Client: The target is a DUF739 domain-containing protein: MYQYFHKLRVRFAELEMKQGEVAKRANMAESTLTARMTGRLPWNGDEIARVAKVVDIPTDQIGTFFFEDAPKEYKKKGA

My starting antibody Fv is: VH: EVQLVESGGVLVKPGGSLKLSCAASGFTSSDFVDSWVRQTPEKRLEWVATISVFGDVTYYTDDVKGRFTVSRDNARNNLFLQMSHLRSEDTGIYYCSRKDVDDTKVFWGRGTTLTVSS VL: DIQMTQSPTSLSVSVGETVTITCRISENDKDSLAWYQQKEGKSPQLLVYAAKNLADGVPSRFSGSGSGTQYSLKINSLQSEDFGNYYCQHRRRGMDTFGGGTKVEIK

The two are predicted to dock like this:
């Protein structure tokens, strides 16, 4: 079930934050964050920015956390 | 079987620089949050620095900001603490410590002694 | 920064007595508090994590309790191997704070 966003899940765990707490601090419904983490629906840039701020992801690491471990259709860069 | 071994602690003059190392062995994964903790001669434990699992974020106690840099080499299972502008209050036993992100296990090294004295 | 007050600073007790050590933190905690034991000449060892859970191999005579801003470590029927220093630790977002320590020594 954890096919996507492995590094992001590790970041939540190392900060000792449950997904519900991340969603709350990022001003997102928990169901919305779940849809992103399971790969069911894509992130938008505002959601990425809010979650990255909540879990201390530097700007130059956004690609690593949000895109390297994303569904393959999301990784297809304008091809 | 798992082991953390610190090295590099010596006598250094105030204002000096030094790099401490911590070698990890026997661990089967690298999903650990790693920290440096020092123990003063008065036996107080003082957290110094923490580095994230992937090495992308570091945290420092205010006292050492701008003077110390923590880093890790996950391929070689090493943790480092680069220290500069050392002060007498930096004197102590420096431990590396790691916490597994998936369970509650915490591991400590045996410590390396740094003395900062004229 | 989180401020932590650990008390007492020292205890002089006999084998078989019950010991209680307390740790007060300046901000409400979500059960991230840990307790460590350090024997002379050794590195610290985890006793209790998440306020209440015993680490592997820790005898059941140890127990942790508390929530919010006050936490306690209790040692029931103290044994000779339990003498040493005890520290509470709080971790928040990768940042740690240690209590000042409690020396437990033989009366």
């Amino acid at each position: 079930m954890y096919q996507y966003f492995h590094k992001l899940r590790v970041r939540f765990a190392e900060l000792e934050m449950k997904q519900g707490e991340v969603a709350k601090r990022a001003n997102m419904a928990e169901s919305t964050l779940t849809a992103r983490m399971t790969g069911r629906l894509p992130w938008n840039g505002d959601e990425i920015a809010r979650v990255a701020k909540v879990v201390d992801i530097p700007t130059d690491q956004i690609g690593t956390f949000f895109f390297e471990d994303a569904p393959k259709e999301y990784k297809k860069k304008g091809a | 079987e798992v082991q953390l071994v610190e090295s590099g602690g010596v006598l250094v003059k105030p204002g000096g620089s030094l790099k401490l190392s911590c070698a990890a062995s026997g661990f089967t994964s690298s999903d650990f949050v790693d920290s440096w903790v020092r123990q003063t001669p008065e036996k107080r434990l003082e957290w110094v620095a923490t580095i994230s699992v992937f090495g992308d974020v570091t945290y420092y106690t205010d006292d050492v900001k701008g003077r110390f840099t923590v880093s890790r080499d996950n391929a070689r299972n090493n943790l480092f603490l680069q220290m500069s502008h050392l002060r007498s209050e930096d004197t102590g036993i420096y431990y590396c410590s790691r916490k597994d992100v998936d369970d509650t296990k915490v591991f400590w090294g045996r410590g390396t002694t740094l003395t900062v004295s004229s | 920064d989180i401020q932590m007050t650990q008390s007492p600073t020292s205890l002089s007790v006999s084998v078989g007595e019950t010991v209680t050590i307390t740790c007060r933190i300046s901000e409400n905690d979500k059960d991230s508090l840990a307790w460590y034991q350090q024997k002379e000449g050794k590195s610290p060892q985890l006793l209790v994590y998440a306020a209440k859970n015993l680490a592997d191999g820790v005898p059941s005579r140890f127990s942790g309790s508390g929530s919010g801003t006050q936490y306690s470590l209790k040692i029931n029927s103290l044994q000779s191997e339990d003498f040493g220093n005890y520290y509470c630790q709080h971790r928040r977002r990768g940042m740690d704070t240690f209590g000042g320590g409690t020396k437990v020594e033989i009366k």

Consultant: All structures and binding effects here are computed, not measured.

Client: Numbering sequentially along each antibody chain, H:Phe54 packs against target Lys7, Val10 and Phe65, and H:Val101 against Ala13 and Glu14. Would H:Phe54Gln + H:Val101Ile change binding?

Consultant: Yes, predicted binding weakens. H:Gln54 loses target Val10, H:Ile101 trades Glu14 for Val10, and polar links to target Asp56 disappear. Glutamine may suit that hydrophobic patch poorly, though neither mutation is isolated.

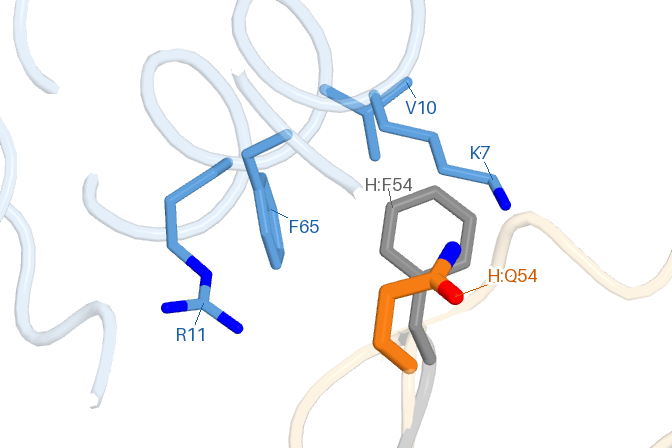
H:Phe54Gln near target Lys7, Val10, Arg11 and Phe65, with the old side chain gray, the new orange and target residues blue. Throughout, dashed lines are the polar contacts of just the one model drawn; the text goes by what most predictions agree on, which may be fewer bonds.

Client: L:Arg92, in CDR-L3, has no consistent target contact. Is L:Arg92His worse at binding?

Consultant: No, it's predicted to be better, and becomes the current lead. The histidine makes no lasting contact either. H:Asp31 now rests against target Val10, but the contacts don't really explain the gain.

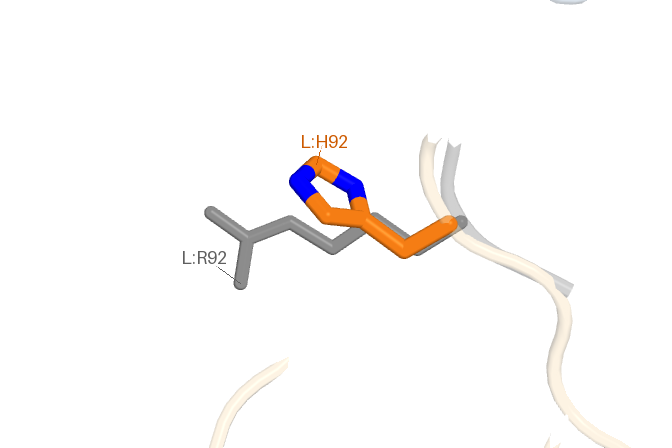
L:Arg92His, with no target residue near enough to draw.

Client: H:Val33 touches target Glu14, H:Phe54 covers the Val10 patch, and H:Asp56 pairs with Arg11. Does H:Val33Thr + H:Phe54Gln + H:Asp56Ala make the binder stickier?

Consultant: No, far less sticky in the prediction, with no reliable bound arrangement. Losing an aromatic ring and a salt bridge together may be too much.

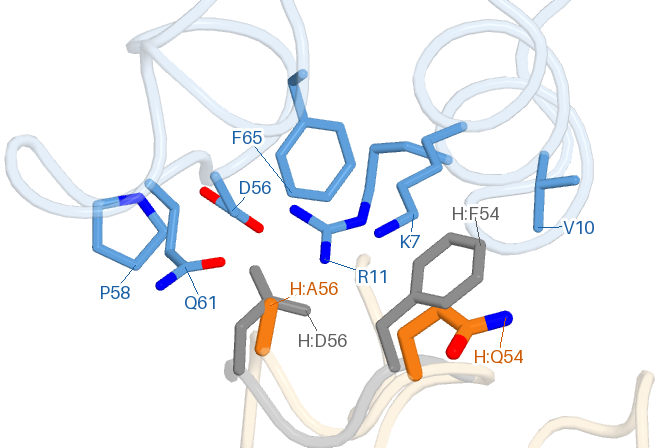
H:Asp56Ala and H:Phe54Gln overlaid on the earlier pose, near target Lys7, Val10, Arg11 and Phe65.

Client: H:Thr104 has no regular contact, and L:Arg91 grazes target Glu16. With H:Thr104Lys + L:Arg91Ile, would binding stay the same?

Consultant: No, it is expected to decrease. H:Lys104 brushes target Ala13 and L:Ile91 still grazes Glu16, but L:Lys30 loses its hydrogen bond to Glu16's backbone. Either mutation could be responsible.

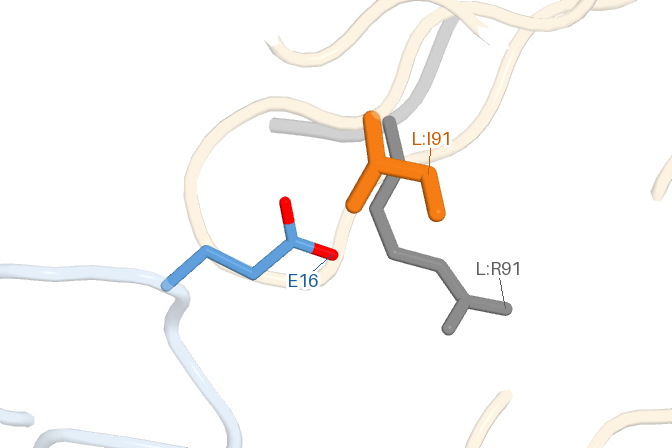
L:Arg91Ile beside target Glu16.

Client: Would L:Arg91Ile alone, replacing that lightly touching arginine, bind differently from the current lead?

Consultant: Yes, far more weakly, by prediction. The isoleucine keeps no dependable contact. Arginine's positive charge near target Glu16 may matter, or it may support the loop.

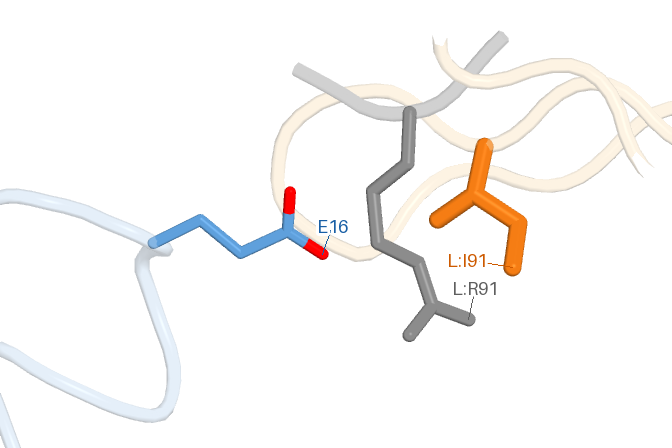
L:Arg91Ile near target Glu16.

Client: H:Ser52, in CDR-H2, skims target Arg11 and Glu14. Is H:Ser52Asp worse?

Consultant: Yes, predicted to be much worse, with no trustworthy pose. A larger, negative side chain probably clashes with target Glu14, despite Arg11 nearby.

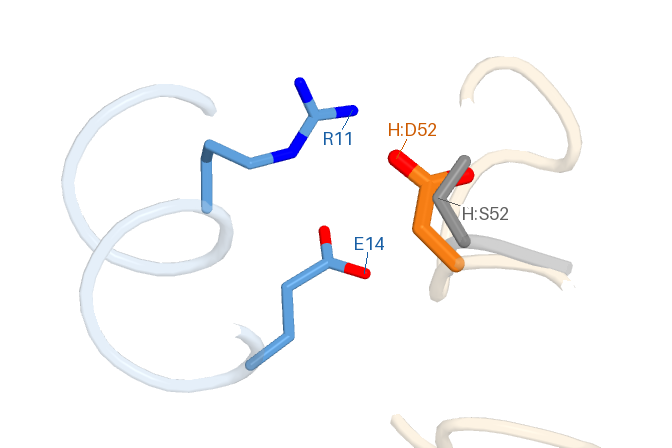
H:Ser52Asp overlaid on the earlier pose, beside target Arg11 and Glu14.

Client: H:Val53 packs against target Val10 and Glu14, its backbone bonding to Glu14, while H:Tyr59 hydrogen-bonds to target Asp56. Does H:Val53Asn + H:Tyr59Asp make it stickier?

Consultant: No, predicted binding falls sharply, and the complex has no dependable structure. Asparagine may spoil hydrophobic packing, and aspartate may repel target Asp56.

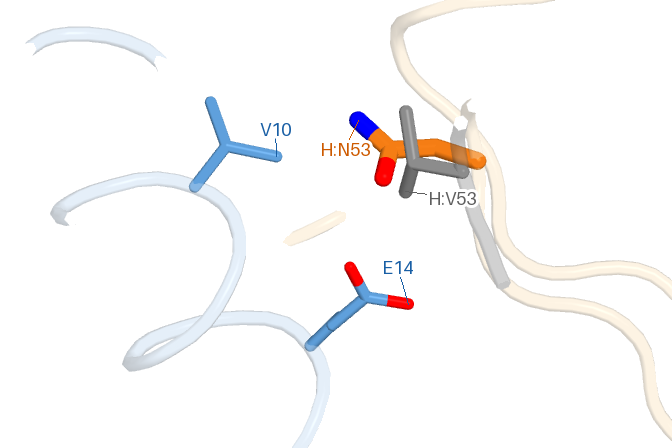
H:Val53Asn overlaid on the earlier pose, near target Val10 and Glu14.

Client: L:Arg93 bridges to target Asp56 and bonds to Val54's backbone, but sits near positive Arg25. Would L:Arg93Asn leave binding unchanged?

Consultant: No, computed binding drops greatly. Asparagine holds no lasting contact, and H:Asp31 leaves target Val10. Arginine's reach and hydrogen bonding apparently outweigh any repulsion.

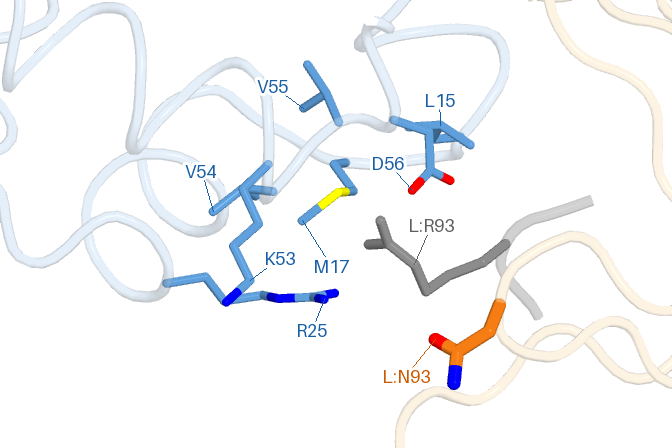
L:Arg93Asn near target Arg25, Val54 and Asp56.

Client: H:Phe54 lies on the target's Val10 patch, while H:Tyr59 and L:Arg93 both hold target Asp56. Would H:Phe54Val + H:Tyr59Phe + L:Arg93Leu alter binding?

Consultant: Yes, it is predicted to be far weaker, with no credible pose. Both polar partners of target Asp56 go and the ring at H:54 is lost; any of these could contribute.

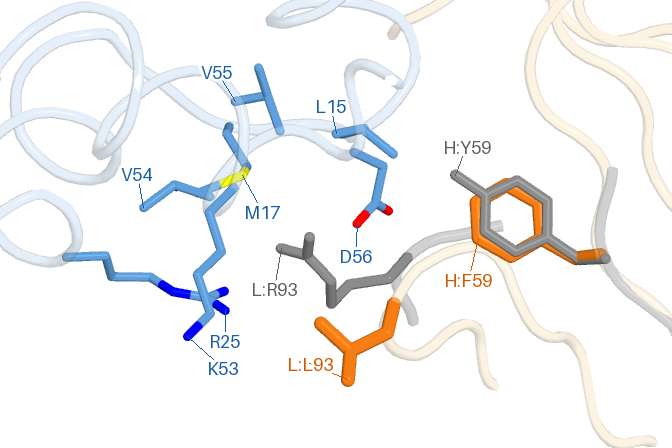
L:Arg93Leu and H:Tyr59Phe overlaid on the earlier pose, near target Arg25, Val54 and Asp56.

Client: H:Val57 rests against target Asp56 and Pro58, and L:Lys30 bonds to Glu16's backbone. Is H:Val57Ser + L:Lys30Gln worse?

Consultant: No, it's modelled as better and becomes the current lead. H:Ser57 hydrogen-bonds to target Asp56's backbone, while L:Gln30 grazes Glu21. L:His92 now bonds to Glu21, and L:Arg93 exchanges its Val54 and Asp56 links for a backbone bond with Leu15. This rearranged network may explain the gain, which belongs to the pair.

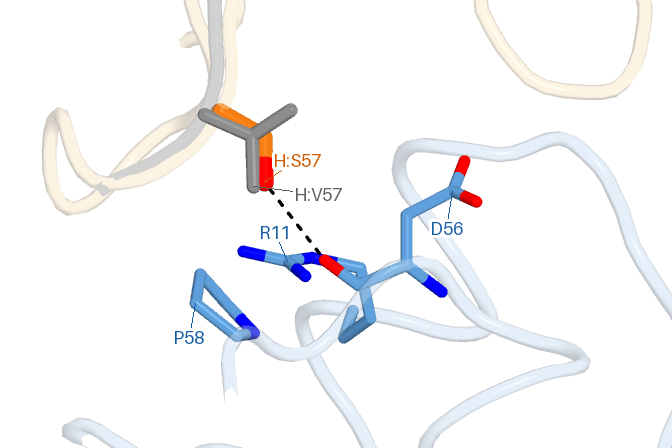
H:Val57Ser near target Arg11, Asp56 and Pro58.

Client: Given H:Ser57's bond to target Asp56's backbone, does H:Ser57Glu make it stickier?

Consultant: No, much less sticky, as predicted. Glutamate lies against target Asp56 and Pro58 without that bond, and probably suffers from the neighboring negative charge.

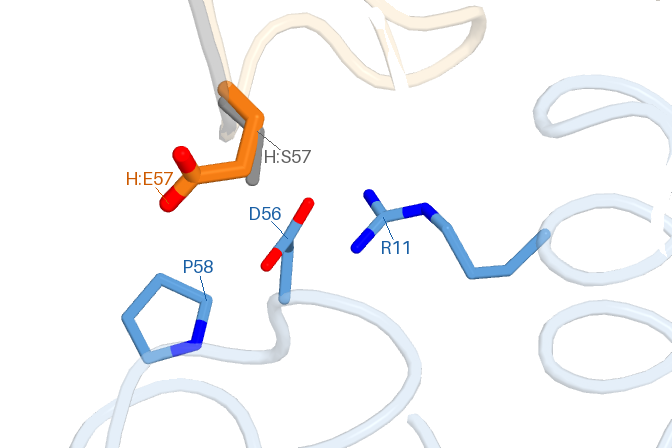
H:Ser57Glu near target Arg11, Asp56 and Pro58.

Client: H:Asp56 pairs with target Arg11 and touches Phe65. If H:Asp56Ser were the only difference, would binding hold?

Consultant: No, predicted binding decreases greatly. The antibody docks differently, with the serine bonding to target Glu14. The salt bridge likely anchors the original orientation.

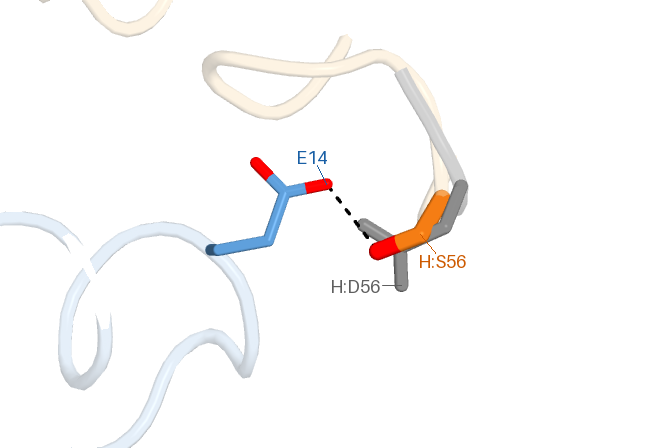
H:Asp56Ser near target Glu14, with the old binder overlaid on the new pose.

Client: H:Asp31 contacts target Val10, and L:Arg91 now packs against Glu16. Would H:Asp31Tyr + L:Arg91Ile make a difference?

Consultant: Yes, computed binding is far weaker. H:Tyr31 keeps Val10 and adds packing and a hydrogen bond with target His6, while L:Ile91 still touches Glu16. The isoleucine is the likelier cause, given its earlier result alone.

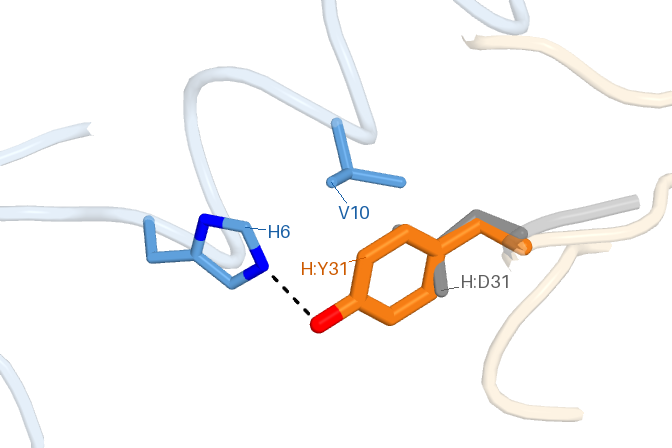
H:Asp31Tyr near target His6 and Val10.

Client: L:Gly94 just reaches target Leu15. Is L:Gly94Arg worse?

Consultant: Yes, worse in the prediction. Arginine forms a salt bridge with target Asp56, but the L:His92 bond to Glu21 and the L:Arg93 bond to Leu15 vanish. Glycine's small size or flexibility may let this loop sit properly.

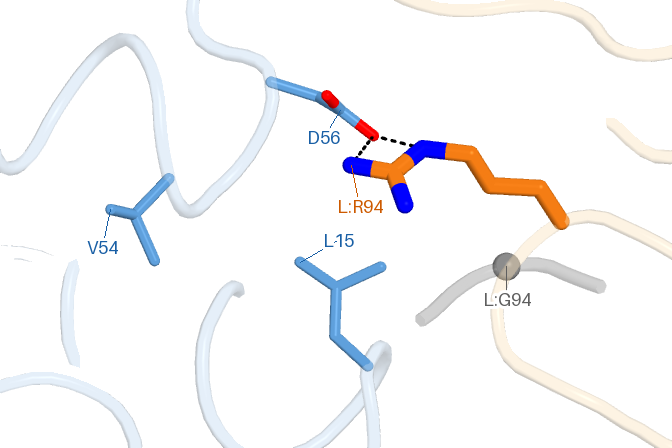
L:Gly94Arg near target Leu15, Val54 and Asp56.

Client: H:Asp31 touches target Val10, L:Asp29 has no regular contact, and L:Ser32 skims Glu16. Does H:Asp31Tyr + L:Asp29Ala + L:Ser32Asn make it stickier?

Consultant: Yes, it's predicted to be stickier and becomes the current lead. H:Tyr31 bonds to target His6 and packs against His6 and Val10, L:Asn32 bonds to Glu16's backbone, and L:Ala29 stays out of contact. L:Arg93 also regains Val54's backbone. The added bonds plausibly help, though no mutation earns individual credit.

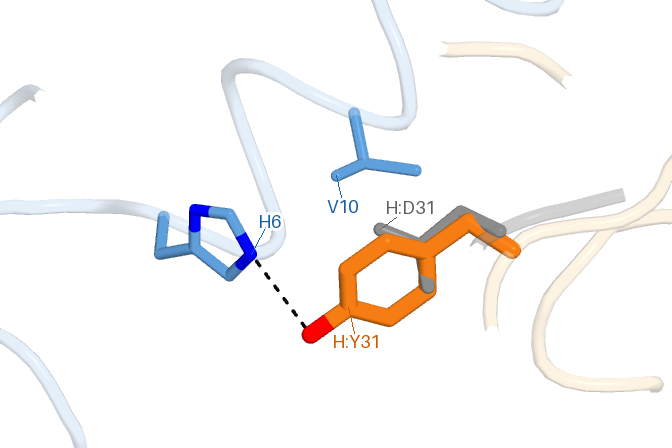
H:Asp31Tyr beside target His6 and Val10.

Client: H:Phe54 covers target Lys7, Val10 and Phe65, H:Asp56 pairs with Arg11, and L:Gly94 grazes Leu15. With H:Phe54Trp + H:Asp56Gly + L:Gly94Leu, would binding stay the same?

Consultant: No, a large decrease is expected. H:Trp54 keeps the patch and bonds to target Lys7's backbone, H:Gly56 bonds to Gln61, and L:Leu94 packs against Glu14 and Leu15. These apparently can't offset losing the Arg11 salt bridge and light-chain bonds to Glu16 and Glu21.

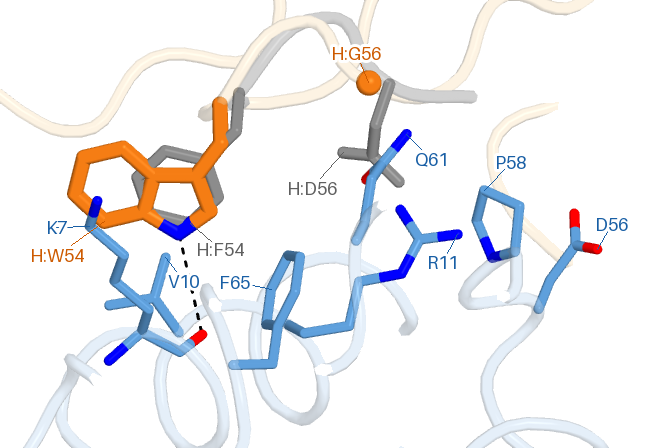
H:Phe54Trp and H:Asp56Gly near target Lys7, Val10, Arg11, Gln61 and Phe65.

Client: L:Arg91 still packs against target Glu16. Would L:Arg91Ile change binding in the current lead?

Consultant: Yes, it's predicted to be far weaker. Isoleucine keeps that contact, while H:Val101 loses target Ala13. Packing alone seems no substitute for arginine.

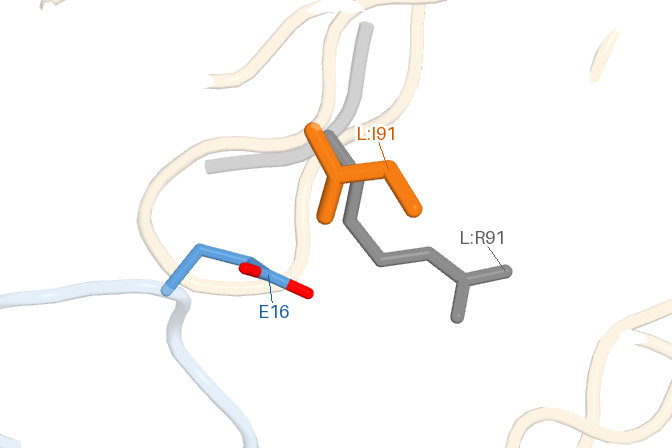
L:Arg91Ile against target Glu16.

Client: Which design is best overall?

Consultant: The current lead, carrying H:Asp31Tyr + H:Val57Ser + L:Asp29Ala + L:Lys30Gln + L:Ser32Asn + L:Arg92His. It has a confidently modelled interface and is predicted to bind far better than the start.

Its sequence is: VH: EVQLVESGGVLVKPGGSLKLSCAASGFTSSYFVDSWVRQTPEKRLEWVATISVFGDSTYYTDDVKGRFTVSRDNARNNLFLQMSHLRSEDTGIYYCSRKDVDDTKVFWGRGTTLTVSS VL: DIQMTQSPTSLSVSVGETVTITCRISENAQDNLAWYQQKEGKSPQLLVYAAKNLADGVPSRFSGSGSGTQYSLKINSLQSEDFGNYYCQHRHRGMDTFGGGTKVEIK

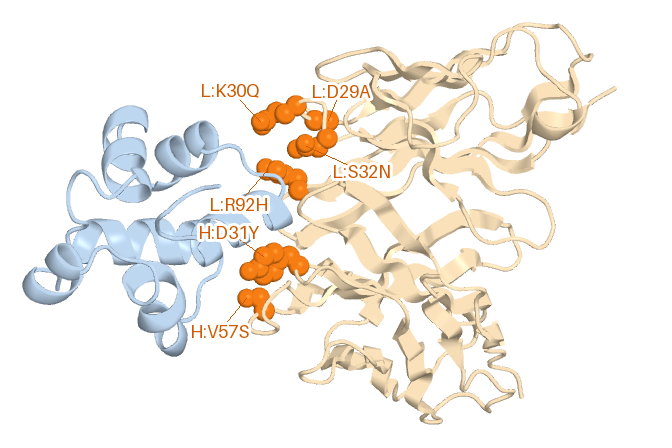
The final complex, with the target pale blue, the binder pale orange and side chains differing from the start as orange spheres.

Client: What does this target want from a binder?

Consultant: The predictions most clearly favor aspartate at H:56, facing target Arg11, and arginines at L:91, beside Glu16, and L:93, reaching Val54's backbone. They also favor histidine at L:92, which comes to bond with Glu21.

With support only from combined mutations, they favor hydrophobic cover around target Val10 from H:Tyr31, H:Val53 and H:Phe54, and neutral hydrogen-bond donors: H:Ser57 and H:Tyr59 at target Asp56, and L:Asn32 at Glu16. H:Val33, H:Val101 and H:Lys99, the last paired with target Glu16, complete the modelled interface, though none is tested alone.

They disfavor negative charge at H:52 or H:57, near target Glu14 and Asp56, bulk at L:94, and new contacts gained at the cost of the existing polar network.